# Editing a helical minibinder against an Arcicella killer protein

A protein surface that mixes greasy side chains, acidic groups and exposed backbone is an awkward thing to cover. A binder has to shield the hydrocarbon while compensating any polar group it takes away from water. That was the problem posed by this site on the plasmid maintenance system killer protein from Arcicella.

Target sequence: MIVEFISEELLNLYVGNQKGKPKFQESVLRQYRKVIDLMLSVESIADLRQFKSLNLHALERELVGKFAVRVNMKYRIVFSLIEDEIQIEGILVEDLTDYH

The starting design was a 71-residue minibinder that laid two helices across the site.

Starting binder: QQQEEEEEEEEEEEEEEEAKRRFRILQANYIRFMNRVAKRGPKKSKARRRRKRSLKALKAAFKKFLKAALQ

Backbone model:
Amino acid sequence: MIVEFISEELLNLYVGNQKGKPKFQESVLRQYRKVIDLMLSVESIADLRQFKSLNLHALERELVGKFAVRVNMKYRIVFSLIEDEIQIEGILVEDLTDYH
Amino acid sequence: QQQEEEEEEEEEEEEEEEAKRRFRILQANYIRFMNRVAKRGPKKSKARRRRKRSLKALKAAFKKFLKAALQ
């Protein structure tokens, strides 16, 4: 799928060009990058759901319409879907956070 | 001391190569998408223009990264 990032910070975390004070442990960044690589490799969200360890789920309340996948026990990737008139789906990565 | 400096230089080079590889993966992904959109629908579709703008932004970010790495 296509993967876009809502901020330059999230893009830089994926490519490994983060500057300044480290915000995340390296194990978190390695898993973040692996999940993004998986998102790039799958053809649809249905394919991504097959990976049980990701715990892919829809979010509620102020985050309705967004999704989360697990990075580890503490961190999650929050994302939304990019849909167009041709129904080619993409992922907009919105946050890497210690949700909960 | 000199050996520690060489090891730090080697690590920086590996990190830069990893970043370059990931930038290229993202660029290749956008190019594949634009090619698929061109085959399916109107050449100037809203989705194609959005992805073309995203690819331009990604190329600019990569150029900026390379400038920083060469200084």
């Amino acid at each position: 799928m296509i993967v876009e990032f809502i901020s330059e910070e999230l893009l830089n975390l994926y490519v490994g060009n983060q500057k300044g004070k480290p915000k995340f442990q390296e194990s978190v960044l390695r898993q973040y990058r692996k999940v993004i690589d998986l998102m790039l490799s799958v053809e649809s969200i249905a394919d991504l759901r097959q990976f049980k360890s990701l715990n892919l789920h829809a979010l509620e309340r102020e985050l309705v319409g967004k999704f989360a996948v697990r990075v580890n026990m503490k961190y999650r990737i929050v994302f939304s879907l990019i849909e167009d008139e041709i129904q080619i789906e993409g992922i907009l990565v919105e946050d890497l956070t210690d949700y909960h | 001391q000199q050996q520690e400096e060489e090891e730090e230089e080697e690590e920086e080079e590996e990190e830069e190569e990893e970043a370059k590889r990931r930038f290229r993966i993202l660029q290749a992904n956008y190019i594949r998408f634009m090619n698929r959109v061109a085959k399916r629908g109107p050449k100037k579709s809203k989705a194609r223009r959005r992805r073309k703008r995203s690819l331009k932004a990604l190329k600019a970010a990569f150029k900026k990264f390379l400038k920083a790495a060469l200084q």

On the target, helices supplied Leu11, Tyr14, Val15 and Leu40, while strands set Ile2, Phe5 and Ile82 among the acidic Glu4, Glu83, Asp84 and Glu89. Nothing here was measured: the structures were predicted, and every effect on binding was judged from a model's assessment of the interface. Each variant carried one edit to the binder and was compared with the baseline, the best design up to that point.

1. R50A cut back an arginine in the binder's second helix that had rested against the target's Ile82. The variant ranked far lower, and the model could no longer place the binder with confidence. The long side chain may have covered Ile82, or its charge may have suited the acidic strand nearby.

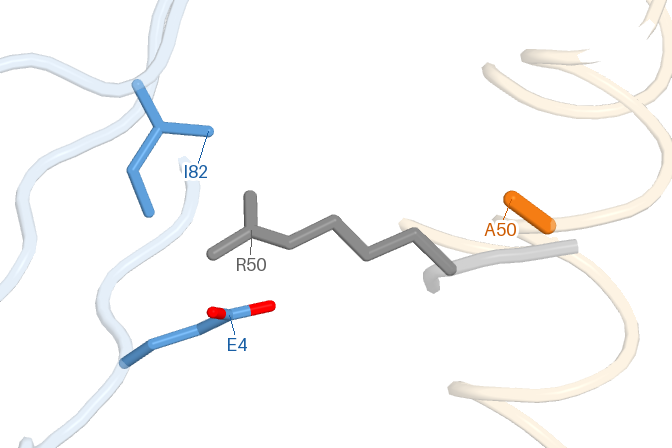
R50A laid onto the earlier pose near target Glu4 and Ile82, with the old side chain gray, the new one orange and target residues blue. In every panel, a dashed line is a polar contact in that particular model; the text follows the consensus of the predictions, so the two can differ.

2. F33Y added a hydroxyl to a first-helix ring that touched the target's Ile2 and Ile88. The modelled interface improved greatly, and this became the baseline. Tyr33 kept Ile2 and met Glu89 in place of Ile88, while binder Arg40 gained salt bridges to target Asp84 and Glu89. A ring with a polar tip probably suited this border between greasy and acidic surface.

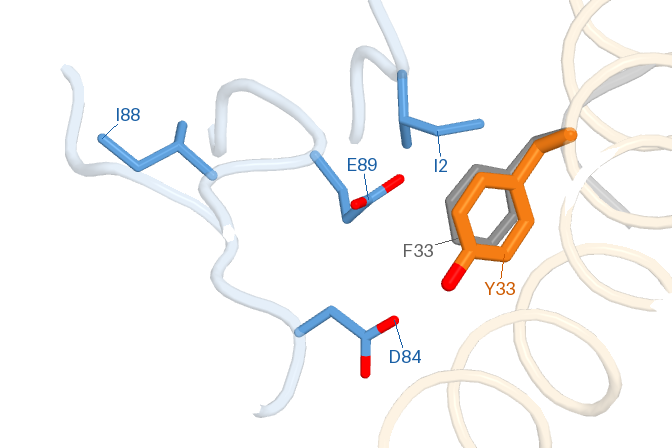
F33Y with target Ile2, Asp84, Ile88 and Glu89.

3. A19T enlarged a first-helix alanine that sat against the target's Val15. The predicted effect was positive, and the edit was carried forward. Thr19 stayed on Val15 and hydrogen-bonded to the backbone of target Val15 and Gly16, although binder Lys64 lost its salt bridge to target Glu8. The gain could have come from those bonds or simply from the snugger fit of a branched side chain.

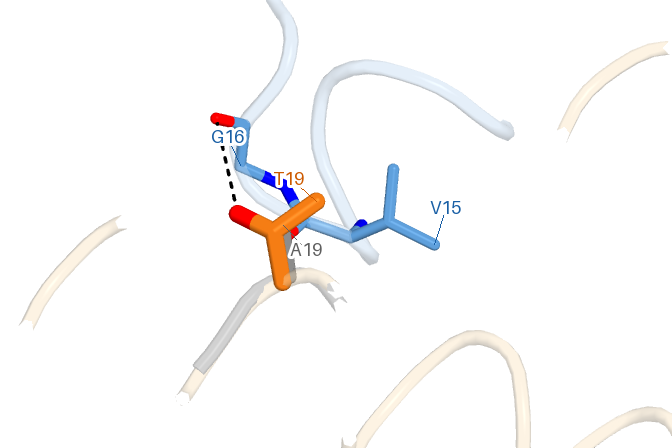
A19T beside target Val15 and Gly16.

4. S54T put a methyl group on a second-helix serine that hydrogen-bonded to the target's Glu4. This variant ranked lower. Thr54 still touched Glu4 but no longer bonded to it, perhaps because branching turned the hydroxyl away from the carboxylate.

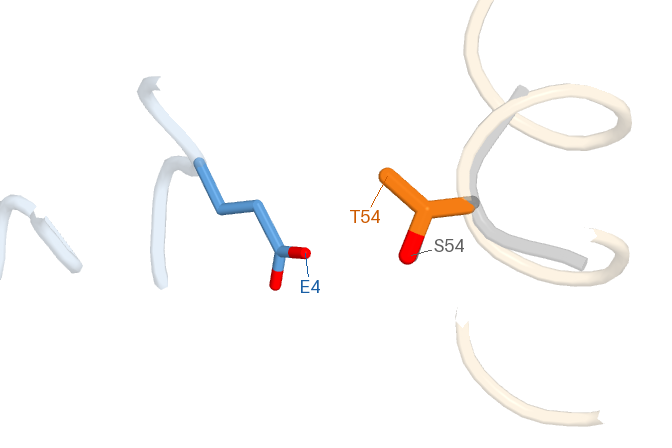
S54T next to target Glu4.

5. R22V replaced a first-helix arginine that lay across the target's Tyr14, Val15 and Arg33 and hydrogen-bonded to the Val15 backbone. Although it removed a positive charge close to target Arg33, the edit was predicted to impair binding severely. No reliable pose emerged. Arginine's reach and backbone bond apparently mattered more than any repulsion.

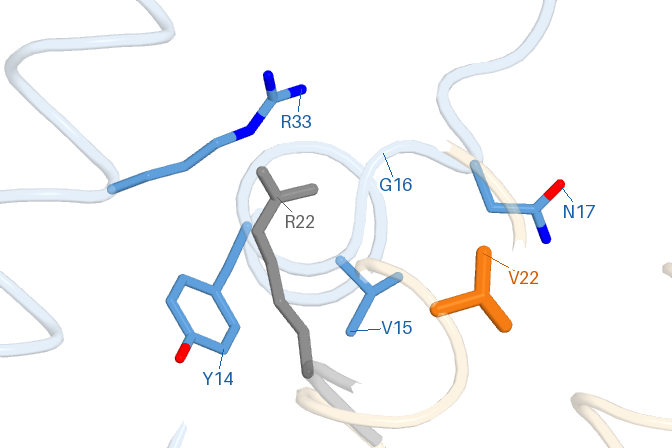
R22V laid onto the earlier pose, with target Tyr14, Val15, Gly16, Asn17 and Arg33.

6. N29K lengthened a first-helix residue that hydrogen-bonded to the backbone of target Met1 and touched Leu40. The modelled interface deteriorated. Lys29 bonded to the Leu40 backbone instead, and nearby the binder lost Tyr30's hydrogen bond to target Glu4 and Arg40's salt bridge to target Glu89. The cost may have lain in that rearrangement more than in the lysine itself.

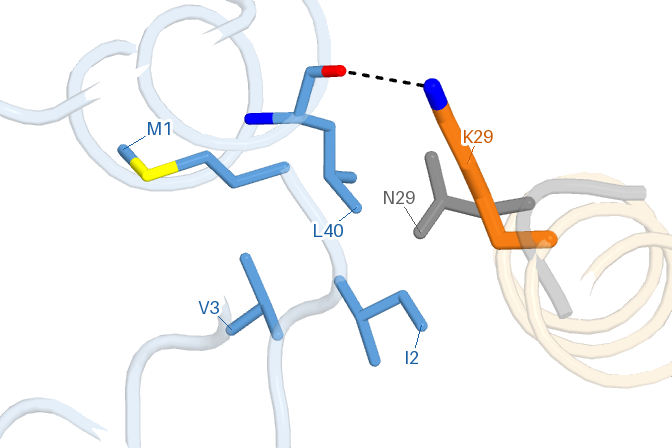
N29K among target Met1, Ile2, Val3 and Leu40.

7. L26F introduced a ring where a first-helix leucine nestled among the target's Phe5, Tyr14 and Leu40. It was predicted to destabilize the complex strongly, and the binder's position became uncertain. This hydrophobic hollow probably had room for leucine but not for a larger, rigid ring.

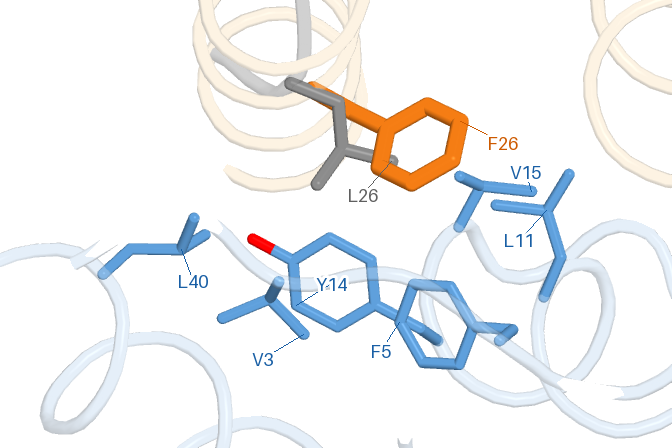
L26F with target Val3, Phe5, Leu11, Tyr14, Val15 and Leu40.

8. F23M exchanged the first-helix ring that covered the target's Val15 for a flexible chain. The variant ranked far lower and gave no trustworthy pose. Methionine is also hydrophobic, so the loss suggested that the ring's size or flatness counted.

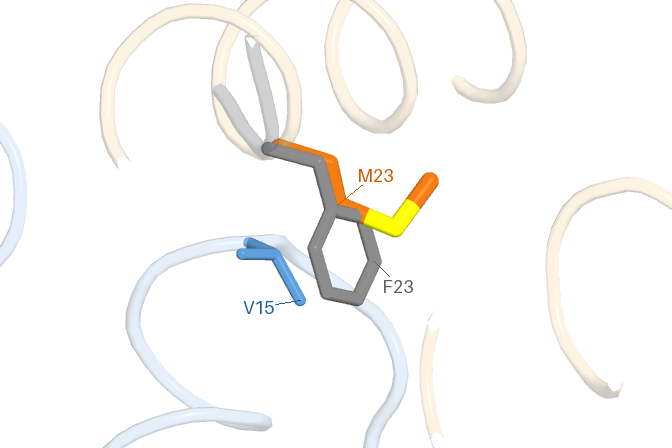
F23M beside target Val15.

9. F23L put a branched side chain in place of the same ring on target Val15. The predicted effect was strongly negative, again without a dependable pose. With two nonpolar substitutes faring alike, this position seemed to need phenylalanine's broad face.

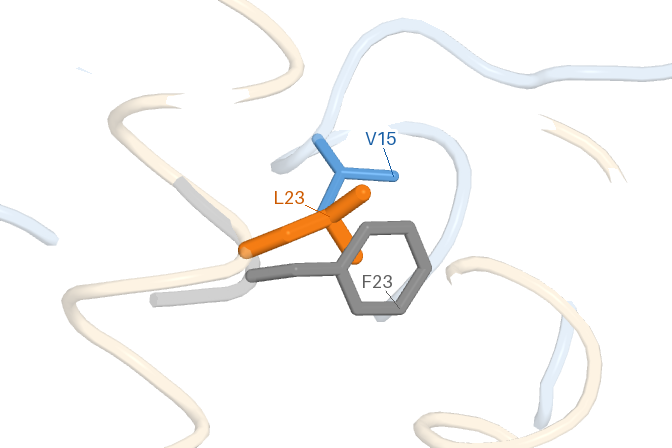
F23L beside target Val15.

10. T19V swapped a hydroxyl for a methyl on the threonine that bonded to the backbone of target Val15 and Gly16. The ranking was essentially unchanged, and Thr19 stayed in the baseline. Val19 touched both residues without hydrogen-bonding to either. Threonine's advantage over alanine therefore probably owed much to its branched shape, which valine shares.

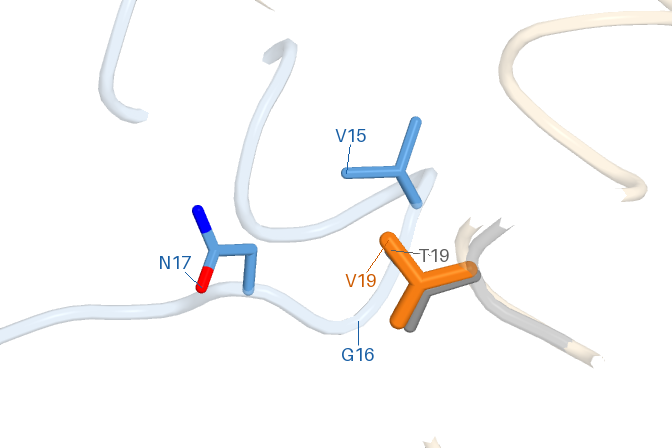
T19V with target Val15, Gly16 and Asn17.

11. F65H changed a second-helix phenylalanine that leaned on Asn17, in a target loop. The modelled interface deteriorated sharply. His65 only grazed Asn17, suggesting that a smaller, more polar ring covered this spot poorly, even though the partner was itself polar.

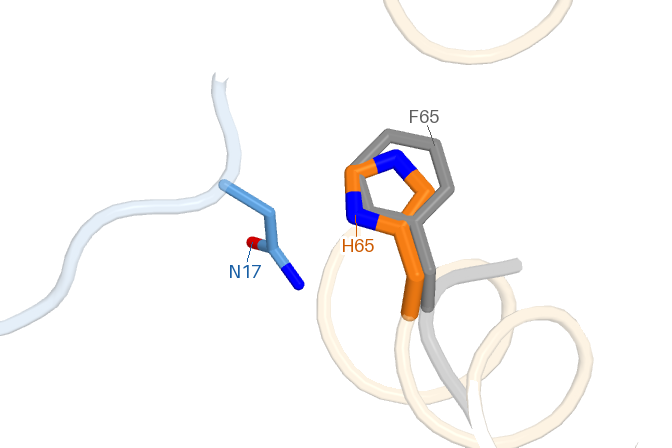
F65H next to target Asn17.

12. A47S gave a hydroxyl to a second-helix alanine in contact with the target's Asp84. The edit was predicted to stabilize the complex and joined the baseline. Ser47 kept that contact and hydrogen-bonded to the backbone of target Glu83. Elsewhere, binder Asn29 gained a bond to the backbone of target Ile2, while binder Tyr33 lost one to Asp84. Serine likely supplied a polar partner for the strand while adding little bulk.

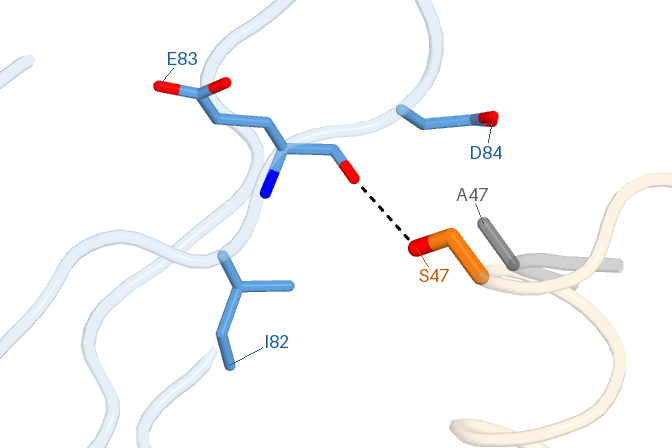
A47S with target Ile82, Glu83 and Asp84.

13. A61Q extended a second-helix alanine that just brushed the target's Leu11. This variant ranked far lower. Gln61 reached Leu11 and hydrogen-bonded to target Glu8, but the binder's Thr19, Asn29 and Tyr30 lost bonds to target Gly16, Ile2 and Glu4, respectively. The extra bulk may have unsettled the first helix's fit.

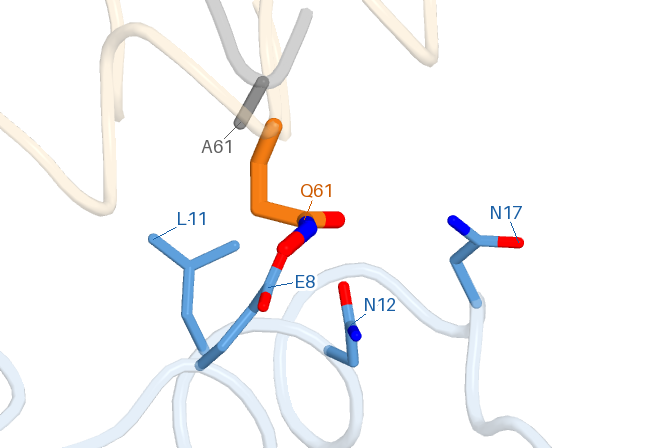
A61Q among target Glu8, Leu11, Asn12 and Asn17.

14. Y30L replaced a first-helix tyrosine that lay against the target's Ile2 and Glu4 and hydrogen-bonded to the latter. The predicted effect was negative. Leu30 scarcely reached either residue, and binder Ser47 lost its bond to the target's Glu83 backbone. Leucine presumably lacked both the length and the polar tip this spot favored.

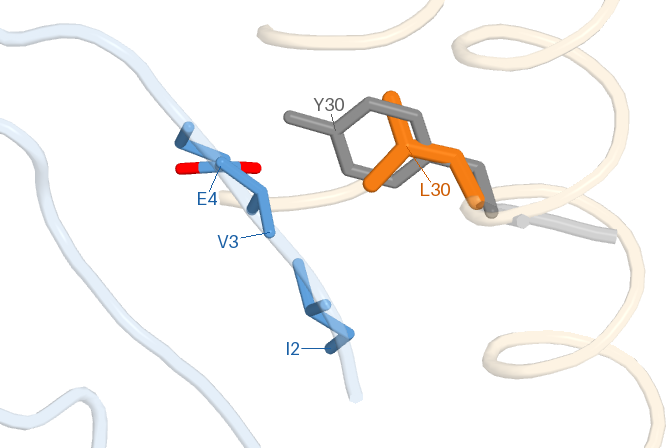
Y30L with target Ile2, Val3 and Glu4.

15. N29K was made on the baseline containing Ser47, where Asn29 bonded to the backbone of target Met1 and Ile2 and touched Leu40. It ranked about level, and the edit was not kept. Lys29 contacted all those residues and bonded to the Leu40 backbone, while binder Arg21 gained a salt bridge to target Asp37. The new contacts may have offset the lost bonds this time, a reminder that an edit's effect can depend on its background.

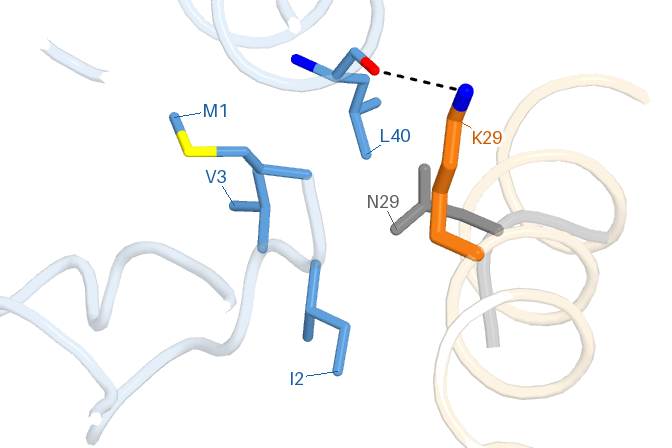
N29K in the Ser47 design, with target Met1, Ile2, Val3 and Leu40.

16. A61Y placed an aromatic ring at the alanine on the fringe of target Leu11. It was predicted to impair binding greatly. The binder shifted, with Tyr61 meeting target Glu4 and bonding to the Phe5 backbone, while binder Tyr30 lost its hold on Glu4. Like glutamine, tyrosine seemed too large to fit without costing established contacts.

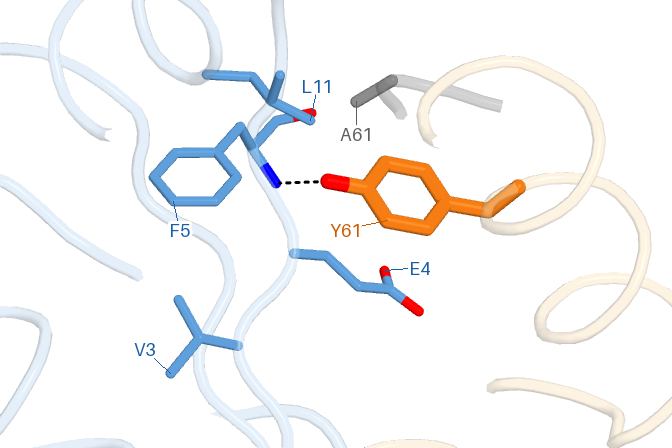
A61Y near target Val3, Glu4, Phe5 and Leu11, with the old binder laid onto the new pose.

17. S54T revisited the serine bonded to target Glu4, now with Ser47 present. The modelled interface deteriorated. As before, Thr54 touched Glu4 without a hydrogen bond. Seeing the same loss in two backgrounds strengthened the inference that this bond favored an unbranched side chain.

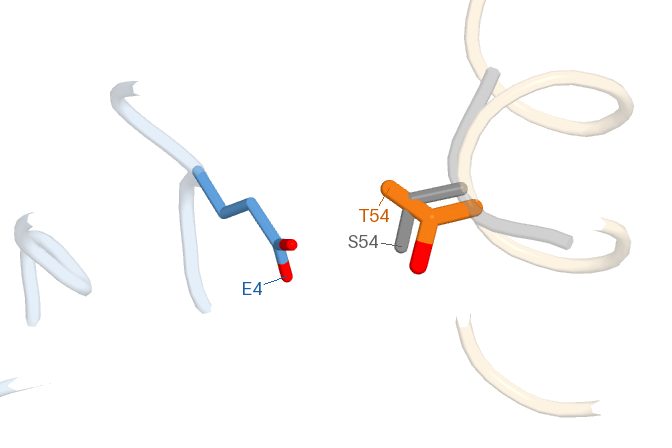
S54T in the Ser47 design, next to target Glu4.

18. Y33F removed the hydroxyl from the binder ring touching the target's Ile2 and Glu89. The variant ranked far lower. Phe33 kept those neighbors, but binder Arg36 lost its salt bridge to Glu89, and binder Asn29 and Ser47 lost bonds to the backbone of target Ile2 and Glu83. The ring's own contacts did not explain the drop; the hydroxyl may have supported the surrounding polar network.

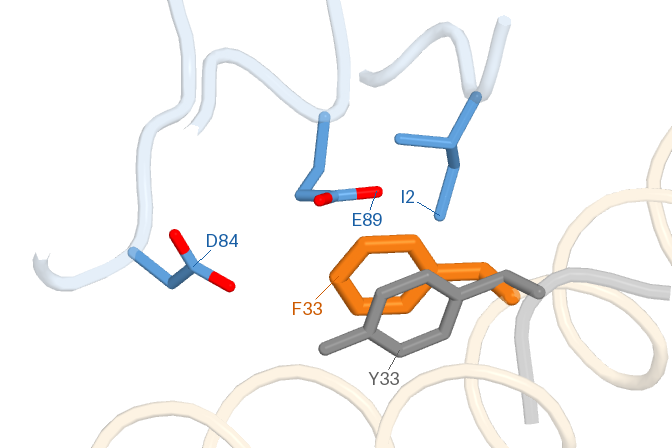
Y33F with target Ile2, Asp84 and Glu89.

19. N29V put a nonpolar side chain in place of the asparagine bonded to the backbone of target Met1 and Ile2. The edit was predicted to destabilize the complex severely, leaving no credible pose. Unlike asparagine or lysine, valine has no side-chain group that can bond to backbone, which probably accounted for the difference.

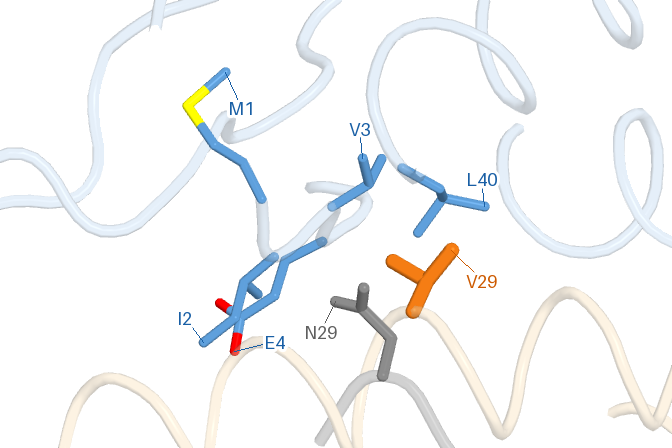
N29V laid onto the earlier pose, with target Met1, Ile2, Val3, Glu4 and Leu40.

The best design overall was variant 12, which carried A19T/F33Y/A47S. It ranked far higher than the start and had a confidently predicted interface.

Final binder: QQQEEEEEEEEEEEEEEETKRRFRILQANYIRYMNRVAKRGPKKSKSRRRRKRSLKALKAAFKKFLKAALQ

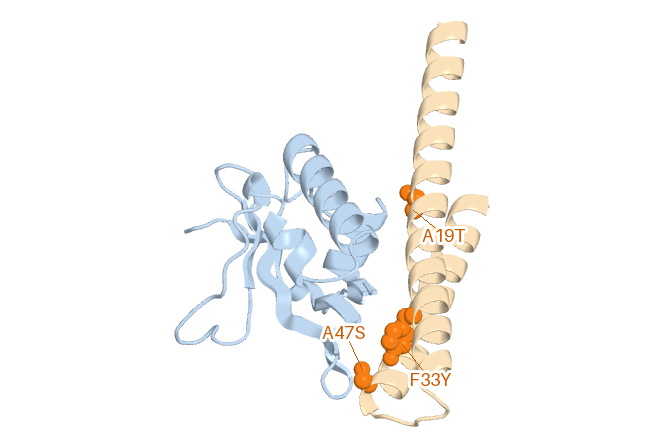
The final complex, with the target pale blue, the binder pale orange and the side chains that differ from the start as orange spheres.

On the target's hydrophobic patch, the predictions favored a precise fit. Binder Leu26 sat among target Phe5, Tyr14 and Leu40, and Phe23 covered target Val15. Beside them, the preferred residues were a small branched threonine or valine at binder position 19 and a long arginine at 22, reaching the target's backbone. Binder Phe65 was favored over histidine against target Asn17.

Along the target's strands, the predictions favored side chains with polar tips. Binder Tyr30 and Tyr33 covered target Ile2 while reaching Glu4 and Glu89, and binder Asn29 bonded to the backbone at the start of the target chain. Small serines at binder positions 47 and 54 served the target's Glu83 backbone and Glu4 side chain. Binder Arg36 and Arg40 paired with target Glu89, and Arg51 with Glu4, though none of these arginines was edited. Binder Arg50 looked worth keeping, despite making no clear contact in the final model.

The changes to avoid, by these predictions, were extra bulk at binder positions 26 and 61, branching at 54, short replacements for Arg22 or Arg50, loss of the ring at 23, and purely nonpolar side chains at 29, 30 or 33. Overall, the models favored small additions that filled a gap or met a polar group while leaving the existing fit largely intact.